Notebook: a nanobody against a Rap1a immunity protein domain from Kineobactrum sediminis

An aspartate on a loop of the target supplies the site's clearest charge: the starting binder meets it with an arginine, in a salt bridge. Beside it lie a tyrosine and a proline, and beyond them a largely nonpolar helical surface. The target is a Rap1a immunity protein domain-containing protein from Kineobactrum sediminis, and the binder is a nanobody. All structures and binding changes described here are a computational model's predictions; none was measured in an experiment.

Target sequence: MRAILLSLLLVTGHVSASEAITVKELLVQMDEHVQSGGSVDRYVWYMSGVMAATNGDVWCPVPDYDANATIAKVYKSMSDSHAIYDYPAIHAILVGLEGLFPCE
Starting binder sequence: QVQLQESGGGLVQAGGSLRLSCAASGRTFSILSMGWFRKAPGKEREFVAAIYGSNDEIYYADSVKGRFAFSRDNAKNTVYLQMNSLKPEDTAVYYCVALGPLVSDDKTVVFYDYWGQGTQVTVSS

The predicted pose of the binder on its target:
Amino acid sequence: MRAILLSLLLVTGHVSASEAITVKELLVQMDEHVQSGGSVDRYVWYMSGVMAATNGDVWCPVPDYDANATIAKVYKSMSDSHAIYDYPAIHAILVGLEGLFPCE
Amino acid sequence: QVQLQESGGGLVQAGGSLRLSCAASGRTFSILSMGWFRKAPGKEREFVAAIYGSNDEIYYADSVKGRFAFSRDNAKNTVYLQMNSLKPEDTAVYYCVALGPLVSDDKTVVFYDYWGQGTQVTVSS
Repeated sequence: MRAILLSLLLVTGHVSASEAITVKELLVQMDEHVQSGGSVDRYVWYMSGVMAATNGDVWCPVPDYDANATIAKVYKSMSDSHAIYDYPAIHAILVGLEGLFPCE
Repeated sequence: QVQLQESGGGLVQAGGSLRLSCAASGRTFSILSMGWFRKAPGKEREFVAAIYGSNDEIYYADSVKGRFAFSRDNAKNTVYLQMNSLKPEDTAVYYCVALGPLVSDDKTVVFYDYWGQGTQVTVSS
């Protein structure tokens, strides 16, 4: 988990190593990155890292799950959920992942 | 539904300690994240600390790291926030929060949160 937090901070490039990024900050940074000519690959890389680091511990997908569809669903769910915008992004991401693929 | 009940707030001198408790009831501990936010007059609400899921990874805001300790007792459906080395800037209403998903049959995730009524913490200088 510590590496996930460092990766989030490093991927954003605009948040100090000592601060947690909120859902709103993540969504705004992604929108600004895309509008400046960047691709969504940075978000996909970040999400893939979180998913790999927590698979089997926090959420339990089947081996052949659709990773890209999962990434897109979690992002859309966060974007649509204004009430959670001031929560740490990592909490919302993990809640969304476990919601889609609960461990029993 | 989830109901959250905080206790343990109060008045304390700077440098002192308090321990907050939050008991969850109703549809308990199917909630995937529990934690604490605080709201001071004239400021936006601020994340303090939370635990995610069944792992023991605890996340703290930098302003409280090293001073506050979060813990959970799953047998009692209760989370705790031990607050040490309190400063006047820690004065706020502290809210217990829980965050959970609702997943429909088409695998649409909707986030919802539950908030306690809040407990006042006042740190005098």

Numbering runs sequentially along each chain as shown. The aspartate is the target's Asp86, paired with binder Arg45. Binder Phe37 lay against Asp86 and Tyr87, and Phe47 against Pro88. In the third binding loop (CDR3), Phe111 sat among the target's Ser77, Met78, Ser81, Ile84, Ala92, Val95 and Gly96. Each candidate below mutated the binder and was compared with the template, the best design so far.

The first candidate carried Pro101→Arg in CDR3. Pro101 had rested against the target's Val95 and Gly99. The mutation was predicted to be deleterious, and the template stood. The model could not place Arg101 reliably; a large, charged side chain probably suits this small, nonpolar patch poorly.

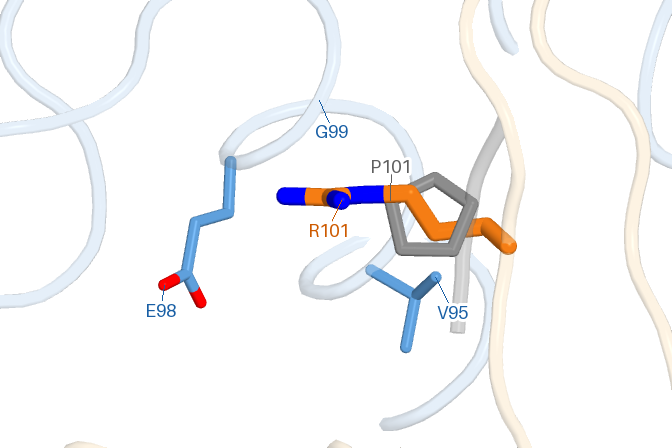
Pro101→Arg near the target's Val95, Glu98 and Gly99, with the old side chain in gray, the new one in orange and target residues in blue. Here and below, any dashes link polar atoms that lie close in one sampled model; the text goes by what most predictions agree on, which may be fewer bonds.

The next candidate combined Ser33→Gln in CDR1 with Leu99→Phe in CDR3. Ser33 had hydrogen-bonded to the target's His91, while Leu99 had touched Tyr87 and Val95. The pair scored far below the template, which was retained. Neither new side chain had a dependable position. Both are larger than the originals, so crowding may have contributed, but the two effects were not separated.

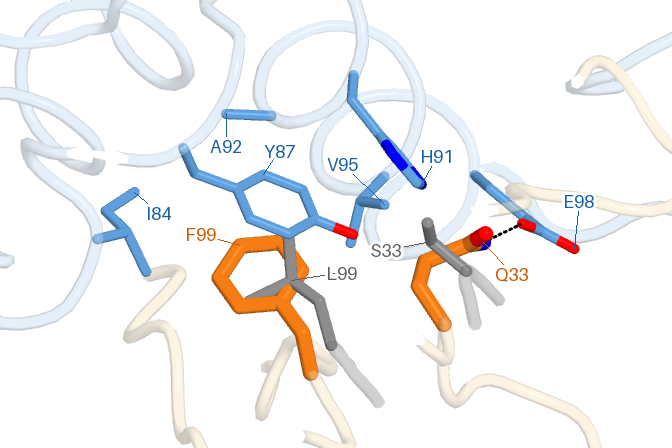
Ser33→Gln and Leu99→Phe, with the target's Tyr87, His91 and Val95 among the residues drawn.

Tyr52→Leu was then tried alone in CDR2. Tyr52 had contacted the target's Val58, Leu94 and Val95, and its side chain had hydrogen-bonded to Glu98 and to the backbone of Leu94 and Val95. The mutation was predicted to be neutral, and the template did not change. Leu52 touched Val58, His91 and Leu94 without those hydrogen bonds. Retained nonpolar contact may have offset their loss.

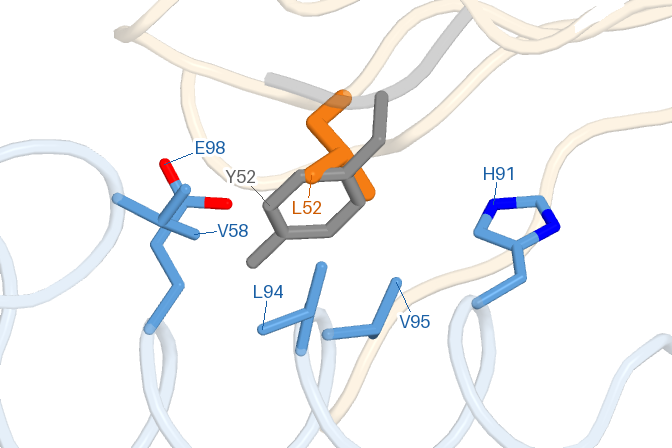
Tyr52→Leu beside the target's Val58, His91, Leu94, Val95 and Glu98.

Three CDR3 mutations followed together: Val97→Pro, Asp106→Tyr and Asp113→Tyr. Val97 had only grazed the target's Tyr87, and Asp106 its Lys73, whereas Asp113 had both hydrogen-bonded to Tyr87 and lain against it. This candidate was a far poorer predicted binder and was set aside. None of the replacements could be positioned with confidence. Losing the acid at 113 may have cost the polar link to Tyr87, though the trio does not isolate that effect.

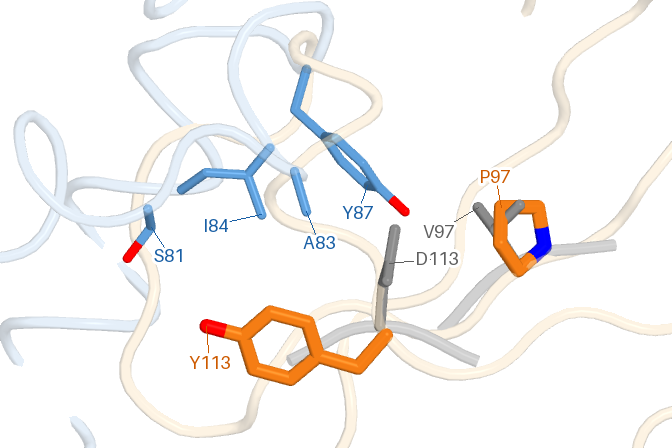
Val97→Pro and Asp113→Tyr, laid onto the earlier design's pose near the target's Ser81, Ala83, Ile84 and Tyr87.

Another triple joined Leu32→Arg, Tyr52→Val and Asp113→Trp. Leu32 had contacted the target's Val95 and Glu98; Tyr52 and Asp113 still had the contacts already described. Predicted affinity decreased greatly, leaving the template in place. The model gave no trustworthy placement for any of the three. Tryptophan, like tyrosine, lacks aspartate's acid group, so a weakened link to Tyr87 is again possible but unproven.

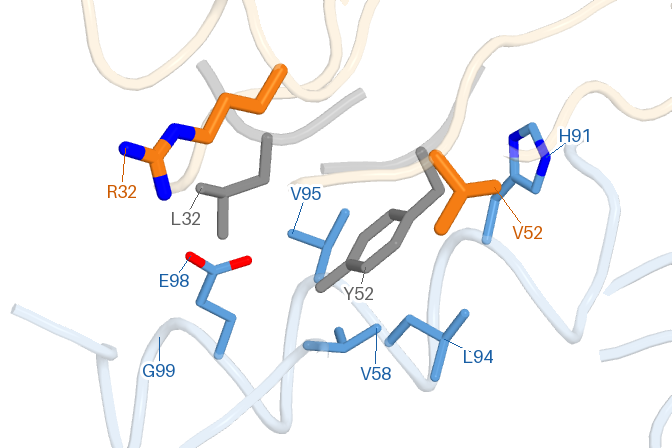
Leu32→Arg and Tyr52→Val, laid onto the earlier design's pose near the target's Val58, His91, Leu94, Val95 and Glu98.

The following candidate paired Tyr52→Phe with Lys107→Gly. Tyr52 had its nonpolar contacts and hydrogen bonds as before, while Lys107 only brushed the target's Lys73 and Leu100. The pair was a better predicted binder and became the new template. Phe52 contacted Val58, His91, Leu94 and Val95; Gly107 kept its slight contacts. Elsewhere, binder Asn55 gained a hydrogen bond to the backbone of Asp57, and Tyr59 met Leu94. Removing a positive charge near Lys73 may have helped, but the mutations were not tested apart.

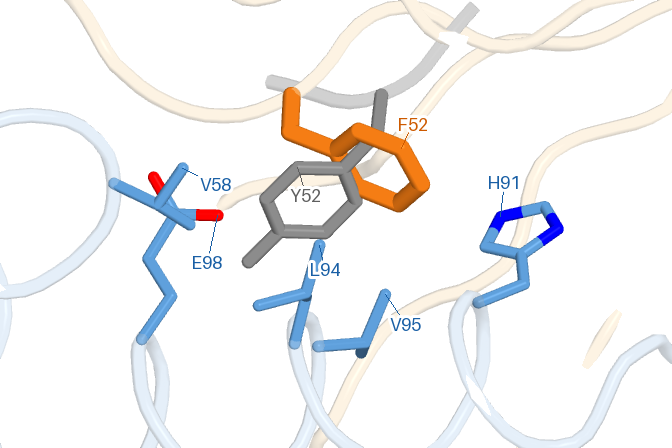
Tyr52→Phe beside the target's Val58, His91, Leu94, Val95 and Glu98.

Val109→Pro came next, alone. Val109 had touched the target's Ser77 and Leu100 and made a backbone hydrogen bond to Ser77. The mutation was predicted to be strongly deleterious, so the template was kept. Pro109 preserved all of those contacts, which therefore do not explain the result. Contacts from Phe52 to His91, Asn55 to Asp57 and Tyr59 to Leu94 disappeared.

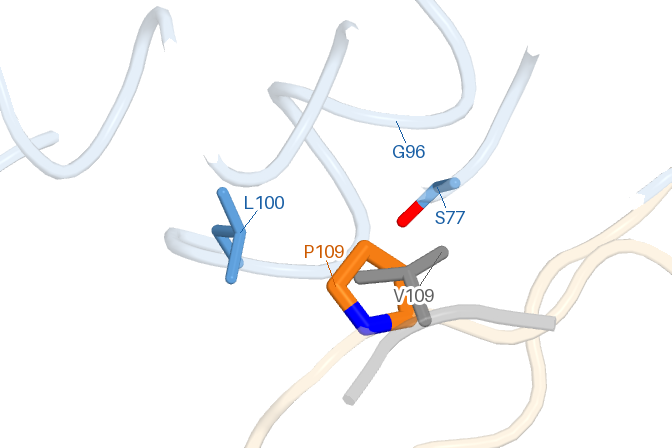
Val109→Pro near the target's Ser77, Gly96 and Leu100.

Ile31→His, Gly53→Asn and Phe111→Lys were introduced together. Ile31 had marginal contact with the target's Glu98 and Pro102, and Gly53 with Val58 and Glu98; Phe111 occupied its broad, mostly nonpolar pocket. The candidate was predicted to bind far more weakly, and it was not carried forward. No new side chain was placed reliably. A charged lysine is likely a poor substitute for phenylalanine in that pocket, though the other two mutations may have contributed.

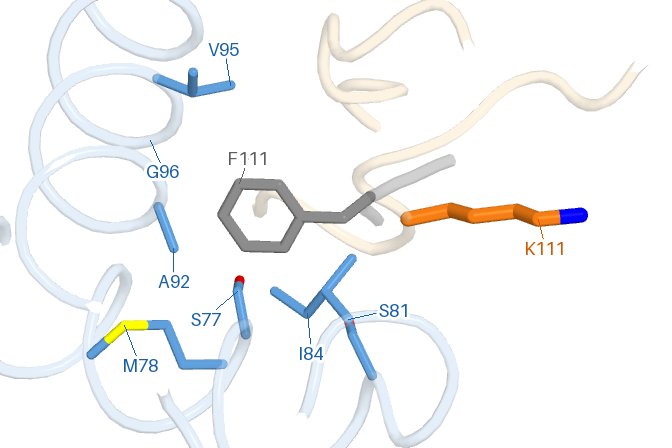
Phe111→Lys in the pocket formed by the target's Ser77, Met78, Ser81, Ile84, Ala92, Val95 and Gly96.

Phe111→Tyr tested the same position by itself, starting from the same pocket contacts. It was predicted to be neutral, and the template remained as it was. Tyr111 kept every contact, and its side chain added a hydrogen bond to the backbone of the target's Ala92. The preserved aromatic ring probably accounts for the tolerance; the extra bond brought no clear predicted gain.

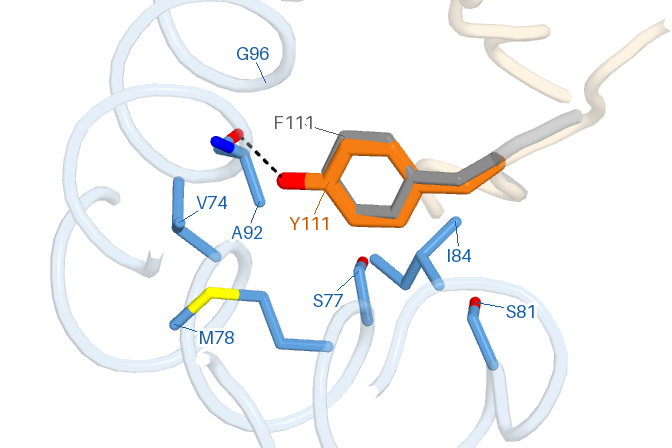
Phe111→Tyr among the target's Ser77, Met78, Ser81, Ile84, Ala92 and Gly96.

Leu32→Gly, Pro101→Ala and Thr108→Asn formed the next candidate. In this template Leu32 and Thr108 had no lasting target contact, while Pro101 touched Val95 and Gly99. The triple scored above the template and replaced it. Gly32 lightly met the target's Val95 and Glu98, Ala101 kept only Val95, and Asn108 remained free of contact. Arg45 regained packing against Asp86, but Asn55 lost its bond to Asp57 and Val103 its contact with Gly99. These mixed changes do not explain the gain or show which mutation mattered.

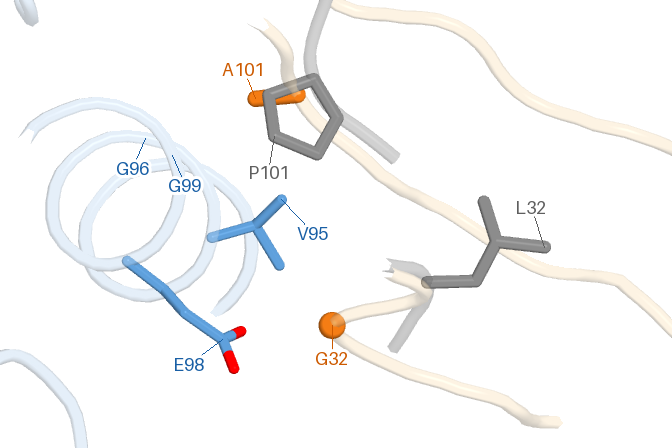
Leu32→Gly and Pro101→Ala near the target's Val95, Gly96, Glu98 and Gly99.

Gly32→Pro, Ser33→Ala and Gly107→Arg were then combined. Gly32 had grazed the target's Val95 and Glu98, Ser33 had hydrogen-bonded to His91, and Gly107 had brushed Lys73. Together they were predicted to be deleterious, and the template held. Pro32 and Ala33 made only light contact with Val95. Arg107's side chain hydrogen-bonded to the backbone of Leu100, while binder Asp62 bonded to Ser18. Restoring a positive charge near Lys73 may have hurt, although three mutations changed at once.

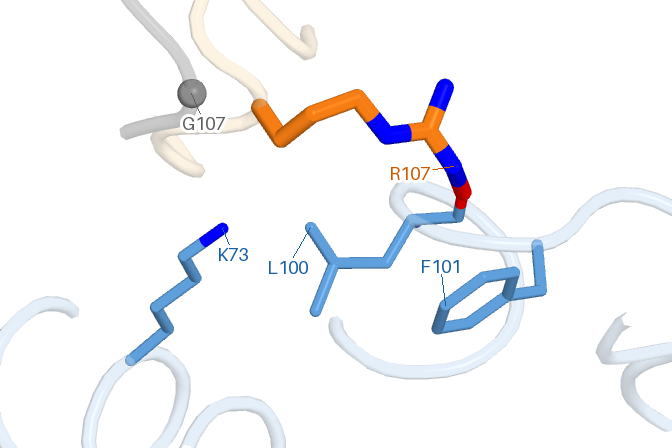
Gly107→Arg near the target's Lys73, Leu100 and Phe101.

A double candidate carried Gly32→Leu and Phe52→Tyr. Gly32 still had its slight contacts, and Phe52 lay against the target's His91, Leu94 and Val95. The pair was a poorer predicted binder and was dropped. Leu32 found no stable contact, whereas Tyr52 kept its neighbors and added Val58. Arg45 lost its packing against Asp86, but the contacts give no firm reason for the decline.

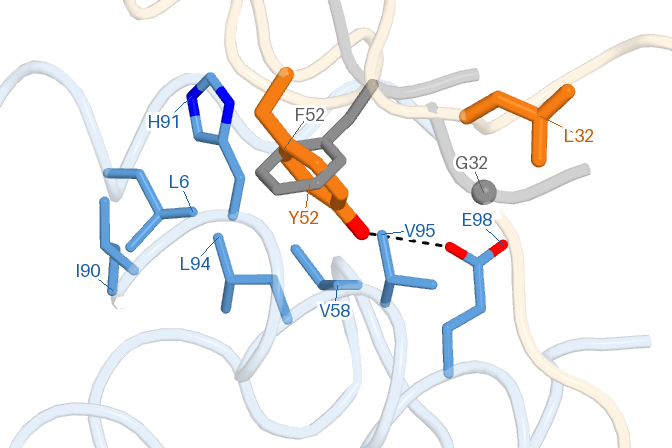
Gly32→Leu and Phe52→Tyr, with the target's Val58, His91, Leu94, Val95 and Glu98 among the residues drawn.

Ser33→Thr was tried alone, from a serine hydrogen-bonded to the target's His91. Predicted affinity increased, and this candidate became the template. Thr33 gave up that bond and only grazed Val95. Binder Trp115 gained a hydrogen bond to Tyr87, while Arg45 lost packing against Asp86. The local contacts do not readily explain the improvement.

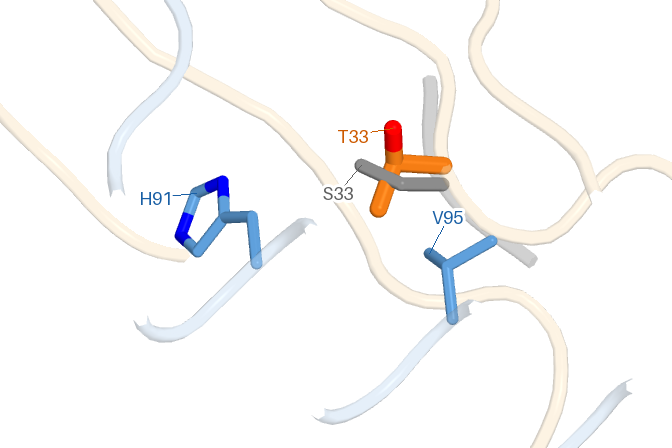
Ser33→Thr beside the target's His91 and Val95.

Phe52→Gly, Leu99→Phe and Phe111→Tyr came as a group. Phe52 had touched the target's His91 and Leu94, Leu99 had met Tyr87 and Val95, and Phe111 had filled its usual pocket. The group scored far below the template and was rejected. Gly52 made no lasting contact. Phe99 reached Ile84, Tyr87, His91, Ala92 and Val95; Tyr111 lost Ser81 but bonded to the backbone of Ala92. Arg45 gained a bond to the backbone of Ala83, while Phe47 and Tyr59 lost His91 and Asn55 lost Asp57. Glycine's missing side chain may explain part of the drop.

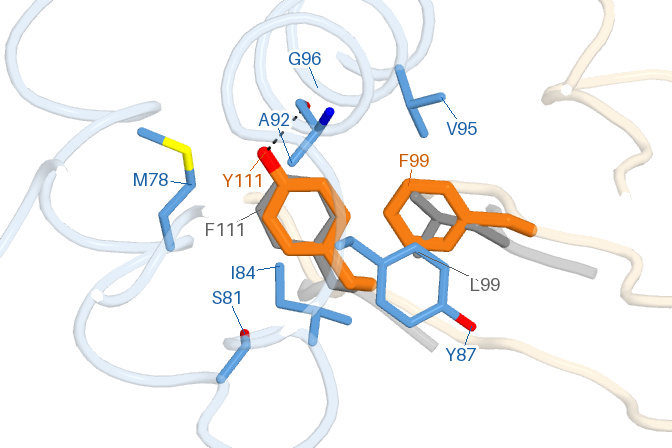
Leu99→Phe and Phe111→Tyr among the target's Met78, Ile84, Tyr87, Ala92 and Val95.

Gly107→Arg was next examined alone. Gly107 had made a backbone hydrogen bond to the target's Lys73. The mutation was predicted to bind more weakly, and the template was unchanged. Arg107's side chain bonded instead to the backbone of Leu100. Thr33 gained His91, Phe52 exchanged His91 for Val58, Val97 gained Tyr87, and Trp115 lost its bond to Tyr87. Like charges at Arg107 and Lys73 offer a plausible reason.

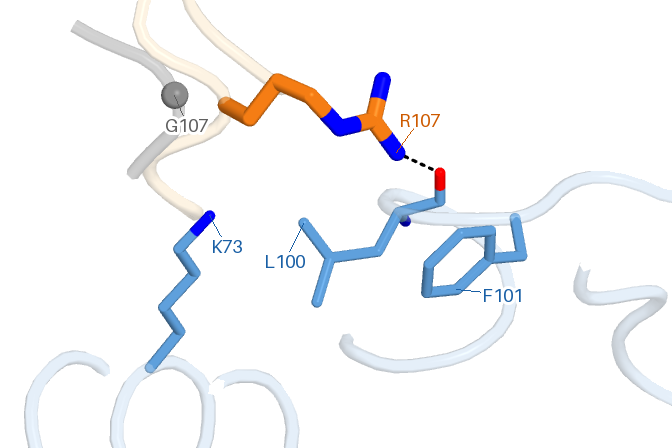
Gly107→Arg beside the target's Lys73, Leu100 and Phe101.

Ser54→Lys altered a CDR2 residue that had only light contact with the target's Val58 and Glu98. It was predicted to be deleterious and was not adopted. Lys54's side chain hydrogen-bonded to the backbone of Gly56 and lay against Asp57; Thr33 contacted Val95, but Trp115 lost Tyr87. Since a lysine near an aspartate would ordinarily seem favorable, the local contacts leave the decline unexplained.

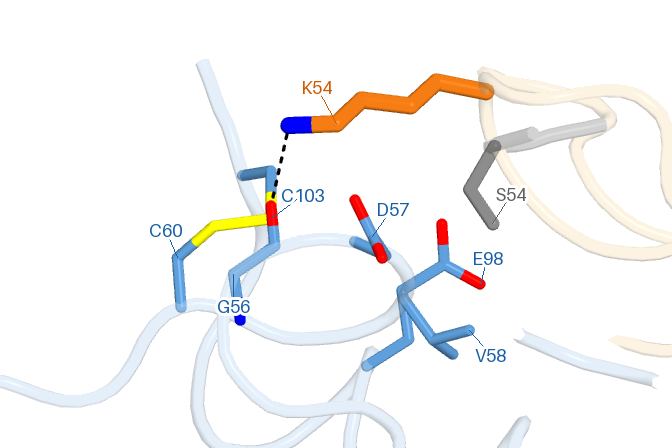
Ser54→Lys near the target's Gly56, Asp57, Val58 and Glu98.

Phe111→Tyr was repeated in the current template, where Phe111 had its full set of pocket contacts. Once more the mutation was predicted to be neutral, so no replacement was made. Tyr111 retained those contacts and added the side-chain bond to the backbone of the target's Ala92. As before, keeping the aromatic ring appeared sufficient.

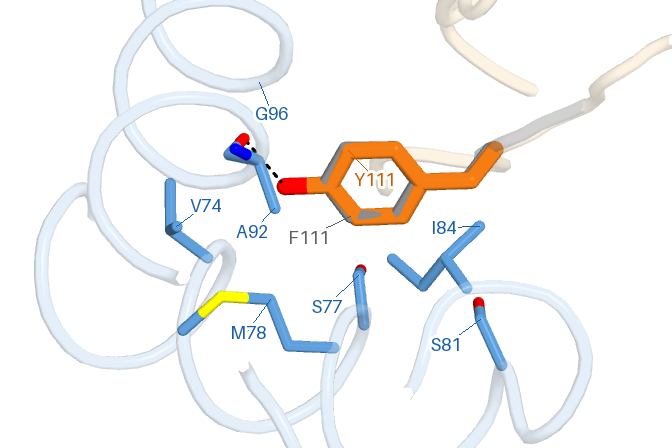
Phe111→Tyr in the current template, near the target's Ser77, Met78, Ser81, Ile84, Ala92 and Gly96.

Thr33→Ser, Phe52→Tyr and Phe111→Tyr were combined next. Thr33 had grazed the target's Val95, Phe52 had touched His91 and Leu94, and Phe111 had filled its pocket. The candidate was a poorer predicted binder, and the template stayed. Ser33 still grazed Val95, Tyr52 kept only Leu94, and Tyr111 kept its pocket and bonded to Ala92's backbone. Phe47 lost His91, Asn55 lost Asp57, and Trp115 lost Tyr87. Because Tyr111 alone had been neutral, suspicion falls on the other two mutations, without separating them.

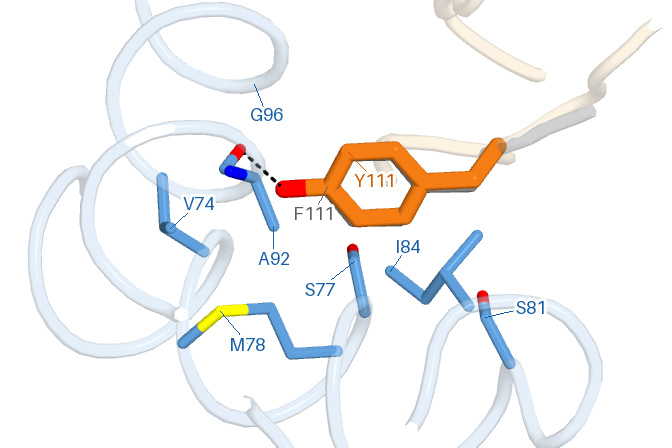
Phe111→Tyr from the triple candidate, near the target's Ser77, Met78, Ser81, Ile84, Ala92 and Gly96.

Glu57→Phe was paired with Phe111→Val. Glu57 had no steady target contact, while Phe111 had its full pocket. The pair was predicted to be strongly deleterious, and the template was retained. Phe57 touched the target's Val58. Val111 kept only Ile84 and Val95 from the pocket, with a backbone hydrogen bond to Ser81. Arg45 packed against Asp86, Leu99 met His91, and Tyr59 exchanged His91 for Ile90. Valine is probably too small to replace the phenylalanine, though Phe57 may also have mattered.

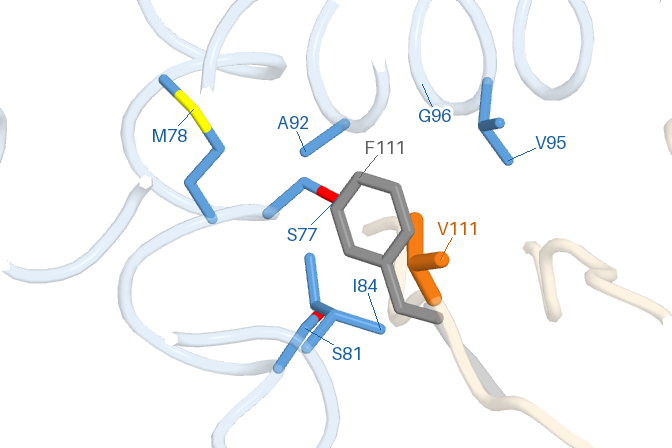
Phe111→Val among the target's Ser77, Met78, Ser81, Ile84, Ala92, Val95 and Gly96.

The overall best was therefore the template established by Ser33→Thr. It also carried Leu32→Gly, Tyr52→Phe, Pro101→Ala, Lys107→Gly and Thr108→Asn, and was predicted to bind far more tightly than the starting design.

Best binder sequence: QVQLQESGGGLVQAGGSLRLSCAASGRTFSIGTMGWFRKAPGKEREFVAAIFGSNDEIYYADSVKGRFAFSRDNAKNTVYLQMNSLKPEDTAVYYCVALGALVSDDGNVVFYDYWGQGTQVTVSS

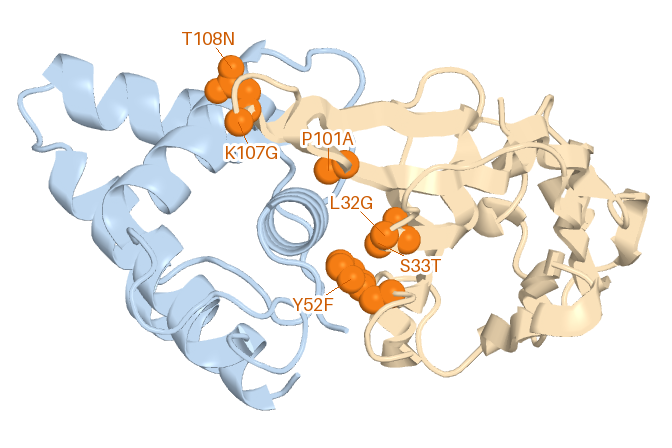
The whole complex, with the target in pale blue, the binder in pale orange and side chains that differ from the start as orange spheres.

For this target, the predictions favored an aromatic side chain at binder position 111, filling the pocket around Met78, Ile84, Ala92 and Val95. Phenylalanine and tyrosine scored alike there, while lysine and valine appeared only in much weaker combinations. At 52, phenylalanine served well against His91 and Leu94; leucine had matched the original tyrosine, so that tyrosine's hydrogen bonds seemed dispensable. Threonine was favored at 33, and valine over proline at 109, though contacts explained neither preference. Position 107 favored glycine over arginine near Lys73, and 101 disfavored arginine, with alanine accepted in an improved combination. Lysine at 54 was also disfavored. Glycine at 32, leucine at 99 and aspartate at 113 belonged to the best design, but their replacements were tested only in groups, so those preferences remain tentative. Arg45 facing Asp86, and Phe37 and Phe47 near Tyr87 and Pro88, were never varied; their contacts make them sensible to keep. The predictions advise against adding positive charge near Lys73, shrinking the side chain at 111, or trusting a new contact by itself as a sign of better binding.